# Fitting a nanobody to an acidic, aromatic surface

Charged side chains give up favorable contact with water when they enter an interface, so a binder must offer them partners in return. This site, on immunity protein 53 of a polymorphic toxin system, mixes many acidic groups with aromatic rings and exposed loop backbone. The problem is to satisfy its polar groups while fitting against its nonpolar ones.

Target sequence: MWTPISLTELKEWISRGESKLDDEPLNFWNLIKIAPQKWKEKEYGDEGGGFWVVAVFGNTVVFYNDIEDGFNTSPYTAYGQISEYASEQAELDWIVERLYNSLKRNAQL

Starting nanobody: QVQLQESGGGLVQPGGSLRLSCAASGTDFSLSRMGWYRQAPGKERELVASIGIRGFTKYAESVEGRFTISRDNVKNTLYLQMNSLKPEDTAMYYCRDERTKSWGQGTQVTVSS

Predicted structure:
């Protein structure tokens, strides 16, 4: 059984990632971020009361995975339910840059 | 800039024990989930064990009950205690910092009569 991250500690991880973002990805992050909310995740998350979702972008959420000690992305079809578990420790800036670069590719001429 | 140095490998008889160490520098060790991986000749590198920043551990089924992963955040060192060693455990063992995606150079473990 894993121990949930505190909201204070989560905010420290978010700030660490934000400090590494250049202006354009940072502006993108500021548009998609939300006040952290606990969402359910059936496979592993529910043991610790869910995972913290920190952003919503289209049909994708960014969440903190307490088991992997990092941020992941997942699709969602129902608000409040994380659909997929990922097993990587990613810092927030890597996640945000990946999403931002995907947005740029899909919007290009 | 991140440096991971494994040690403690060697030649050991079946049923024996070894303790691997991985010394980390150039990183905030306490912030990283750490893992031990292994690769035998002709095989893919596989996860052996990992340990999170708050102590949550995961093990490959083939080593569960025989191997123990631990960490010392004061010494910035990751450990793997390997008991009841089998010839199938023969491999190069690698330390990985999962946050930075950094690898060590490996330490050889050989289990042979």

All structures and outcomes here are computed, so each statement about binding is a prediction from a modeled interface, not a measurement. Numbering runs sequentially along each chain rather than following an antibody scheme, and residues belong to the binder unless marked as the target's. Each trial mutates the current lead, initially the starting nanobody, and is compared with it.

## Trial 1: Asp31

Suppose aspartate stood in place of Leu31 in CDR1. Would the nanobody become a poorer binder?

Prediction: No, a better one. Like leucine, aspartate touches target Trp13 and hydrogen-bonds through its backbone to target Gln89. It adds a salt bridge to target Arg16, which may outweigh the contacts CDR3 loses. This variant becomes the current lead.

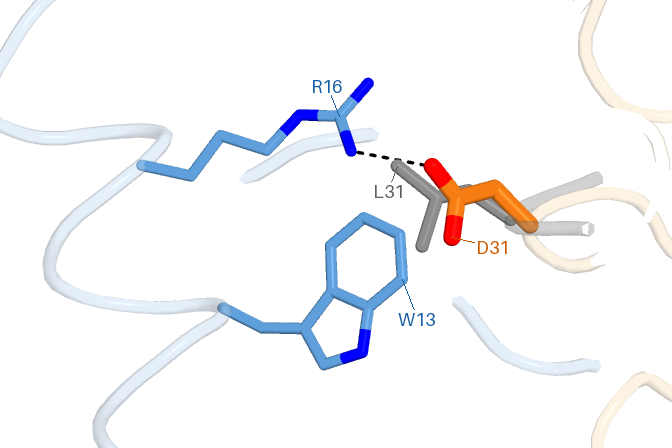
Aspartate in place of Leu31 near target Trp13 and Arg16, with the old side chain gray, the new orange and target residues blue. These views use one predicted model apiece and draw its polar contacts as dashes; a bond that most other predictions lack is treated as absent in the text.

## Trial 2: Tyr33 and Tyr99

Does tyrosine in place of both Arg33 (CDR1) and Arg99 (CDR3) leave binding better or worse?

Prediction: Far worse, with no reliable binding arrangement. In the lead, Arg33 forms a salt bridge with target Glu68, which neutral tyrosine cannot reproduce. Arg99 lies against target Gln89, near the like charge of target Arg16. Losing the bridge is a plausible cause, though neither mutation is isolated.

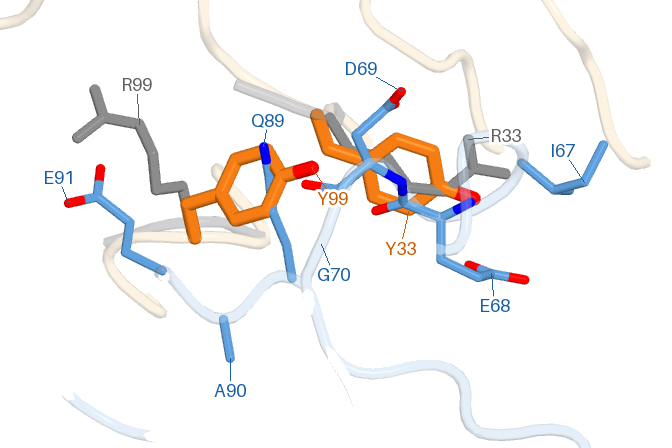
Tyrosines in place of Arg33 and Arg99, overlaid on the earlier pose near target Glu68, Gln89 and Glu91.

## Trial 3: Ile32, Ser33, Arg53 and Lys99

Is binding preserved with isoleucine in place of Ser32, serine in place of Arg33, arginine in place of Ile53 and lysine in place of Arg99?

Prediction: No, it is greatly reduced. Ser33 offers target Glu68 a hydrogen bond instead of a salt bridge. Arg53, in CDR2, pairs with target Asp69, but the binder shifts and Asp31 loses target Trp13 and Arg16. The new charge pair apparently cannot compensate.

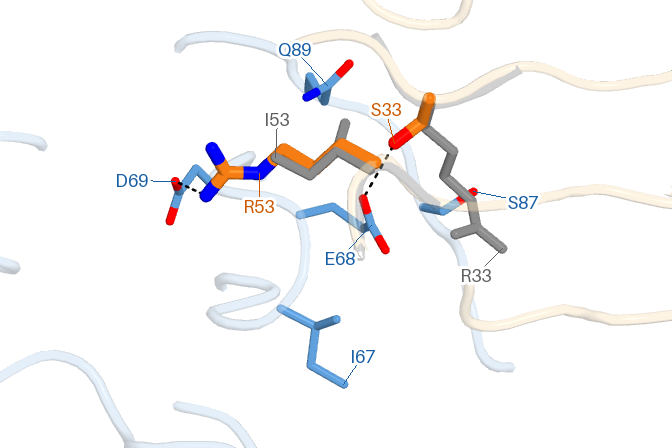
Serine in place of Arg33 and arginine in place of Ile53 near target Glu68 and Asp69, with the old binder overlaid on the new pose.

## Trial 4: Leu55, Tyr56, Ile57 and Tyr99

How is affinity affected by leucine in place of Gly55, tyrosine in place of Phe56, isoleucine in place of Thr57 and tyrosine in place of Arg99?

Prediction: Affinity increases. Tyr99 removes the like-charge pairing with target Arg16, hydrogen-bonds to target Arg16 and Glu91, and rests against target Trp94. In CDR2, Tyr56 keeps ring contacts with target Trp2 and Ile67 and adds a hydrogen bond to target Glu47. Positions 55 and 57 make little contact, so the tyrosines are the likelier contributors. All four mutations enter the current lead.

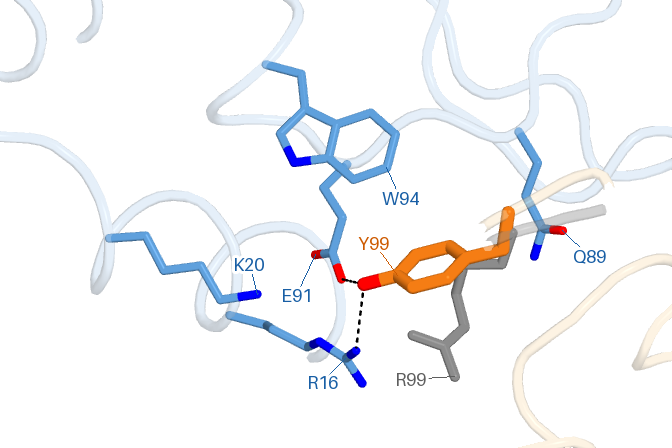
Tyrosine in place of Arg99 near target Arg16, Glu91 and Trp94.

## Trial 5: Tyr54 and Trp98

Does tyrosine in place of Arg54, with tryptophan in place of Glu98, enhance binding?

Prediction: No, it sharply reduces binding, and no dependable pose emerges. Arg54 in CDR2 pairs with target Glu9, lies against target Ile5 and hydrogen-bonds to the backbone of target Thr3 and Pro4. Tyrosine probably cannot sustain that network. Glu98 in CDR3 only grazes target Gln89, although tryptophan's bulk could also interfere.

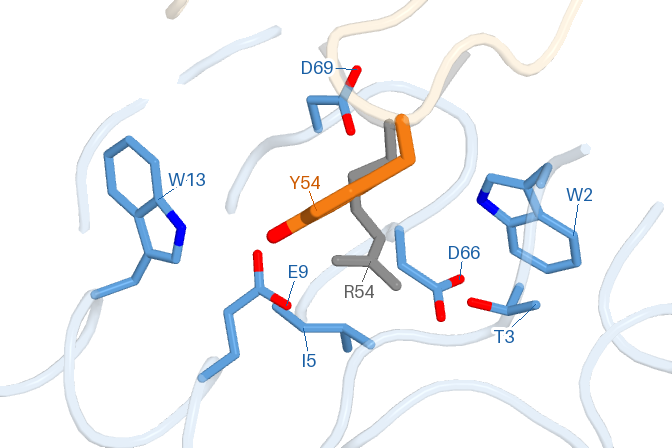
Tyrosine in place of Arg54, overlaid on the earlier pose near target Thr3, Ile5 and Glu9.

## Trial 6: Phe54

Does phenylalanine in place of Arg54 do anything to binding?

Prediction: Yes, it weakens it greatly, leaving the placement uncertain. This single mutation isolates position 54. The ring has neither a charge for target Glu9 nor hydrogen-bond donors for the target backbone, which likely explains the loss.

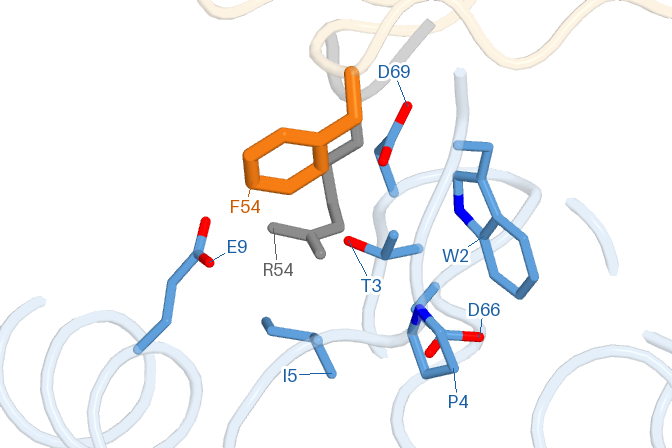
Phenylalanine in place of Arg54, overlaid on the earlier pose near target Thr3, Pro4 and Glu9.

## Trial 7: Val53, Ile56, Asp99 and Pro101

Suppose the binder had valine in place of Ile53, isoleucine in place of Tyr56, aspartate in place of Tyr99 and proline in place of Lys101. Would it bind more poorly?

Prediction: Yes, far more poorly, with no credible complex. Both tyrosine rings disappear, as does the charge that pairs Lys101 with target Glu88. Asp99 might also repel target Glu91. The blame cannot be divided.

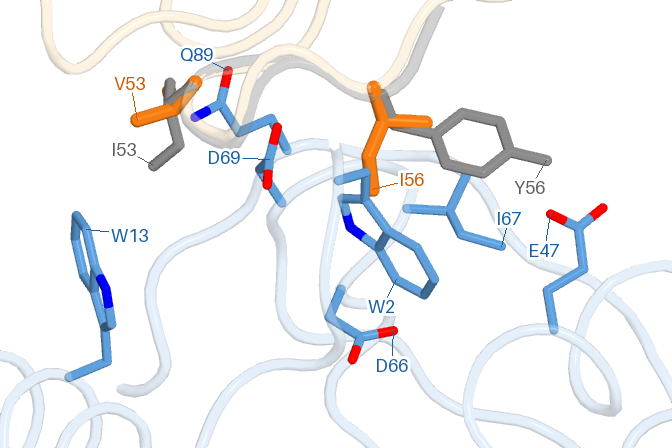
Isoleucine in place of Tyr56 and valine in place of Ile53, overlaid on the earlier pose near target Trp2, Trp13 and Glu47.

## Trial 8: Leu54, His56, Val99 and Arg101

Is binding better or worse with leucine in place of Arg54, histidine in place of Tyr56, valine in place of Tyr99 and arginine in place of Lys101?

Prediction: Much worse, and the model cannot settle on a pose. Arg101 keeps a positive charge, but both tyrosines are gone, and leucine cannot pair with target Glu9. Given trial 6, losing Arg54 may be enough.

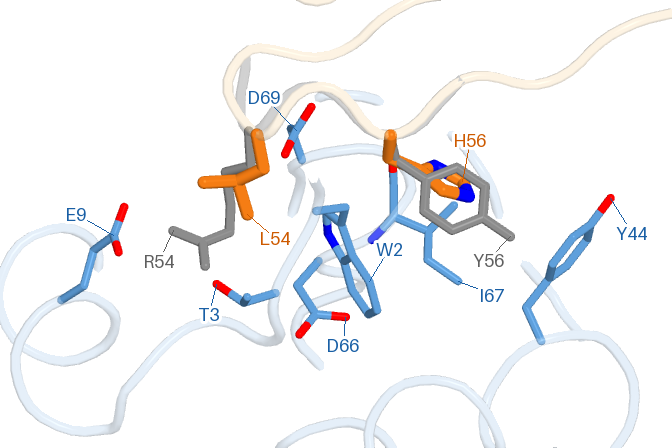
Leucine in place of Arg54 and histidine in place of Tyr56, overlaid on the earlier pose near target Trp2, Glu9 and Tyr44.

## Trial 9: Arg58 and Trp98

Is binding preserved with arginine in place of Lys58 and tryptophan in place of Glu98?

Prediction: No, it falls steeply, and the docking is unreliable. Lys58 in CDR2 lies against target Tyr44, pairs with target Glu68 and hydrogen-bonds to target Tyr85. Arginine keeps the charge but may fit poorly. Alternatively, Trp98, shared with trial 5, may be responsible.

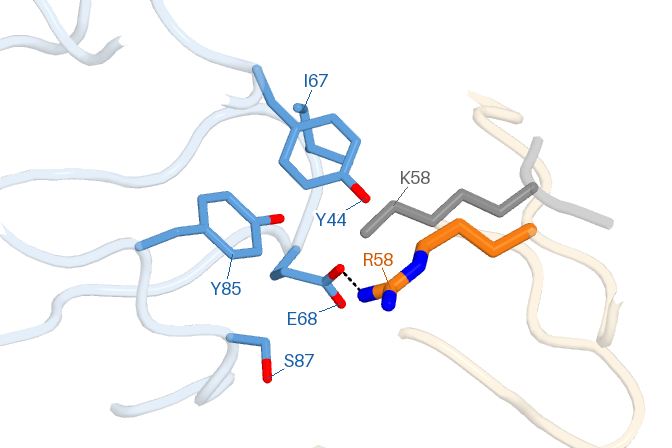
Arginine in place of Lys58 near target Tyr44, Glu68 and Tyr85.

## Trial 10: Asn31, His54, Phe58 and Tyr101

What happens to affinity with asparagine in place of Asp31, histidine in place of Arg54, phenylalanine in place of Lys58 and tyrosine in place of Lys101?

Prediction: Affinity decreases greatly, with no trustworthy pose. The original side chains form salt bridges with target Arg16, Glu9, Glu68 and Glu88, respectively. Their largely neutral replacements probably strip away too much charge pairing.

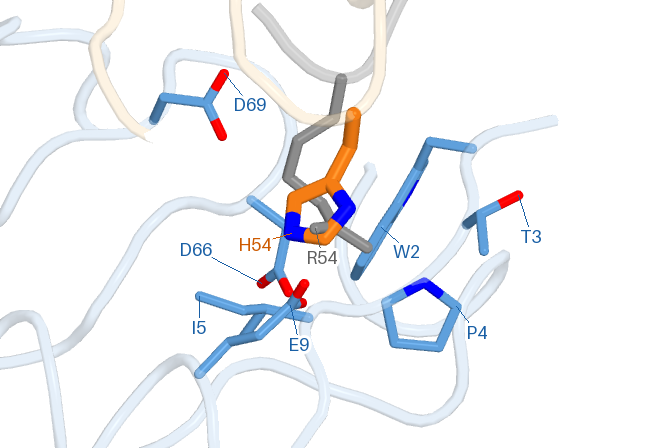
Histidine in place of Arg54 near target Thr3, Pro4 and Glu9.

## Trial 11: Leu31 and Ala98

Does leucine in place of Asp31, with alanine in place of Glu98, enhance binding?

Prediction: Yes, it does. Leu31 keeps the backbone hydrogen bond to target Gln89 but gives up the bridge to target Arg16, which is thus dispensable here. Ala98, like glutamate, hardly reaches the target. The contacts do not explain the gain, though removing a negative charge near an acidic surface might help. Both mutations enter the current lead.

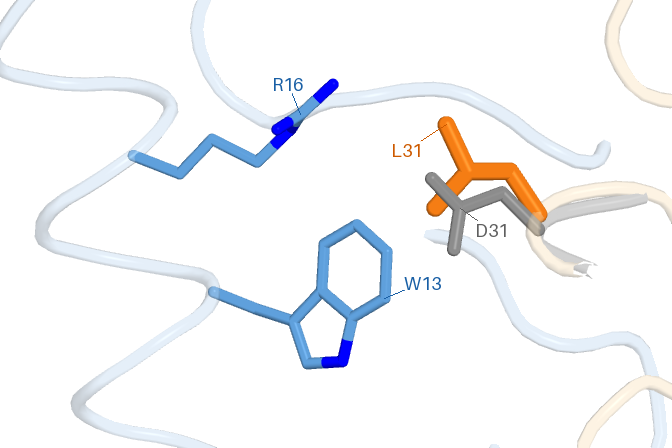
Leucine in place of Asp31 near target Trp13 and Arg16.

## Trial 12: Arg52 and Phe99

Do arginine in place of Gly52 and phenylalanine in place of Tyr99 alter binding at all?

Prediction: Yes, they weaken it severely, and no convincing complex forms. Gly52 in CDR2 just brushes target Asp69 and may leave no room for arginine. Phe99 lacks the hydroxyl that bonds to target Glu91. Either could matter.

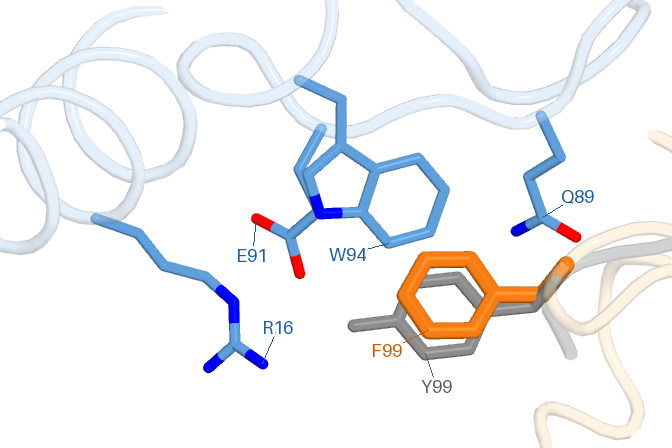
Phenylalanine in place of Tyr99, overlaid on the earlier pose near target Glu91 and Trp94.

## Trial 13: Val53 and Tyr58

Suppose valine stood in place of Ile53 and tyrosine in place of Lys58. Would this be a poorer binder?

Prediction: Yes, a much poorer one, without a well-defined pose. Ile53 nestles against target Trp13 and Asp69, where shorter valine may leave a gap. Tyr58 cannot form lysine's salt bridge with target Glu68. The effects are not separated.

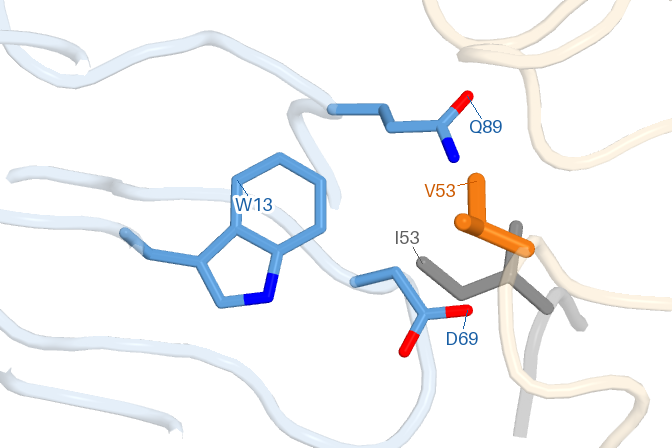
Valine in place of Ile53 near target Trp13 and Asp69.

## Trial 14: Glu30, Gly55, Asn98 and Arg99

Is binding better or worse with glutamate in place of Ser30, glycine in place of Leu55, asparagine in place of Ala98 and arginine in place of Tyr99?

Prediction: Worse. Of these positions, only 99 makes substantial contact. Arginine gains a salt bridge with target Glu91 but loses target Trp94 and brings positive charge near target Arg16, probably an unfavorable trade.

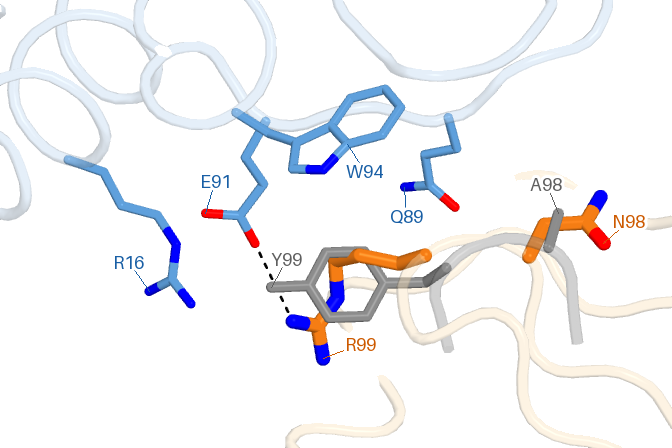
Arginine in place of Tyr99 and asparagine in place of Ala98 near target Arg16, Gln89, Glu91 and Trp94.

## Trial 15: Pro56

Is binding preserved with proline in place of Tyr56?

Prediction: No, it is drastically reduced, and the binder finds no secure position. Tyr56 fits against target Trp2, Tyr44 and Ile67 while hydrogen-bonding to target Glu47. Proline lacks that reach and may also distort CDR2.

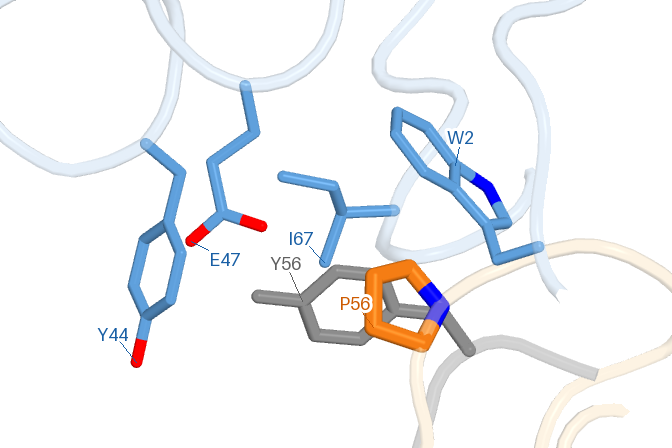
Proline in place of Tyr56, overlaid on the earlier pose near target Trp2, Tyr44, Glu47 and Ile67.

## Trial 16: Pro33

How does proline in place of Arg33 affect affinity?

Prediction: Affinity drops sharply. Arg33 pairs with target Glu68 and hydrogen-bonds to the backbone of target Glu68 and Ser87, while its own backbone bonds to target Gln89. Proline, with no charge or backbone NH, merely touches target Asp69. Leu31 also loses its bond to target Gln89. Alongside trials 2 and 3, this suggests that Arg33 anchors CDR1.

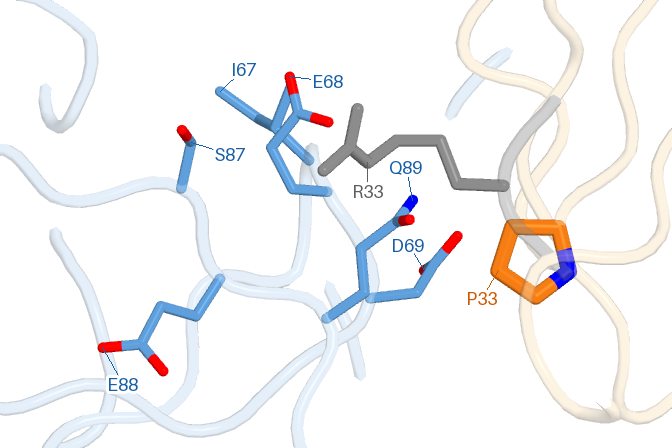
Proline in place of Arg33 near target Glu68, Asp69, Ser87 and Gln89.

## Trial 17: Arg99

Does arginine in place of Tyr99, on its own, enhance binding?

Prediction: No, it reduces binding. Arginine again pairs with target Glu91 at the cost of contact with target Trp94 and proximity to target Arg16. Tyrosine likely suits this spot because it can hydrogen-bond and cover nonpolar surface without carrying a charge.

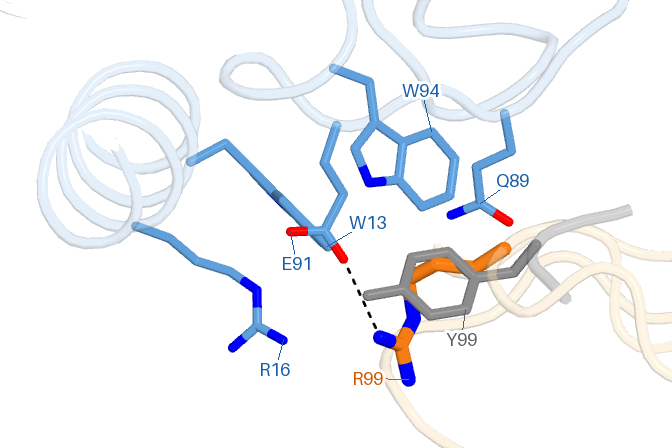
Arginine in place of Tyr99 near target Arg16, Glu91 and Trp94.

## Trial 18: Gly55, Asp98, Arg99 and Gly101

Does binding change with glycine in place of Leu55, aspartate in place of Ala98, arginine in place of Tyr99 and glycine in place of Lys101?

Prediction: Yes, it weakens greatly. Arg99 repeats its earlier trade, while Gly101 gives up the salt bridge to target Glu88. That loss, or the added negative charge of Asp98, may explain why the decline exceeds that in trial 17.

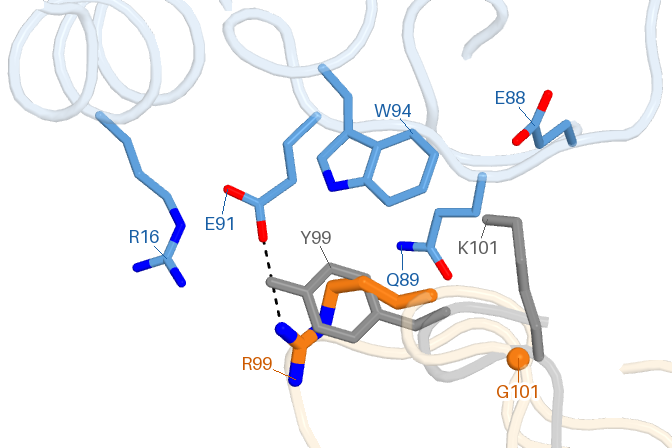
Arginine in place of Tyr99 and glycine in place of Lys101 near target Arg16, Glu88, Glu91 and Trp94.

## The final design

The best design comes from trial 11. It differs from the start by Leu55, Tyr56, Ile57, Ala98 and Tyr99, and is predicted to bind far better, through a confidently modeled interface.

Final sequence: QVQLQESGGGLVQPGGSLRLSCAASGTDFSLSRMGWYRQAPGKERELVASIGIRLYIKYAESVEGRFTISRDNVKNTLYLQMNSLKPEDTAMYYCRDAYTKSWGQGTQVTVSS

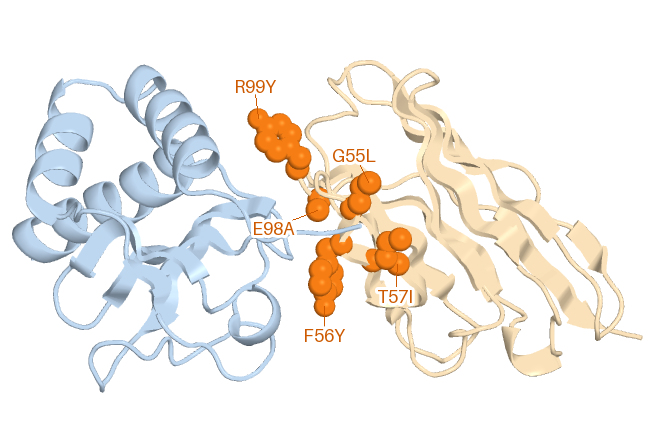
The final complex, with the target pale blue, the binder pale orange and side chains that differ from the start as orange spheres.

## What this target wants

The predictions favor positive side chains placed against specific acids: Arg33 at target Glu68 and Arg54 at target Glu9, each also hydrogen-bonding to target backbone. Lys58 and Lys101 pair with target Glu68 and Glu88, though neither is tested alone.

They also favor tyrosine where rings and acids meet: Tyr56 beside target Trp2, Tyr44 and Glu47, and Tyr99 beside target Trp94 and Glu91. Ile53 supplies nonpolar contact with target Trp13, and the backbones of positions 31, 33 and 99 hold target Gln89. Position 31 accepts leucine or aspartate.

The predictions argue against replacing Arg33 or Arg54 with neutral residues, putting proline at 33 or 56, or placing positive charge at 99, near target Arg16. Bulky residues at 52 and 98 are also suspect, although they appear only alongside other mutations.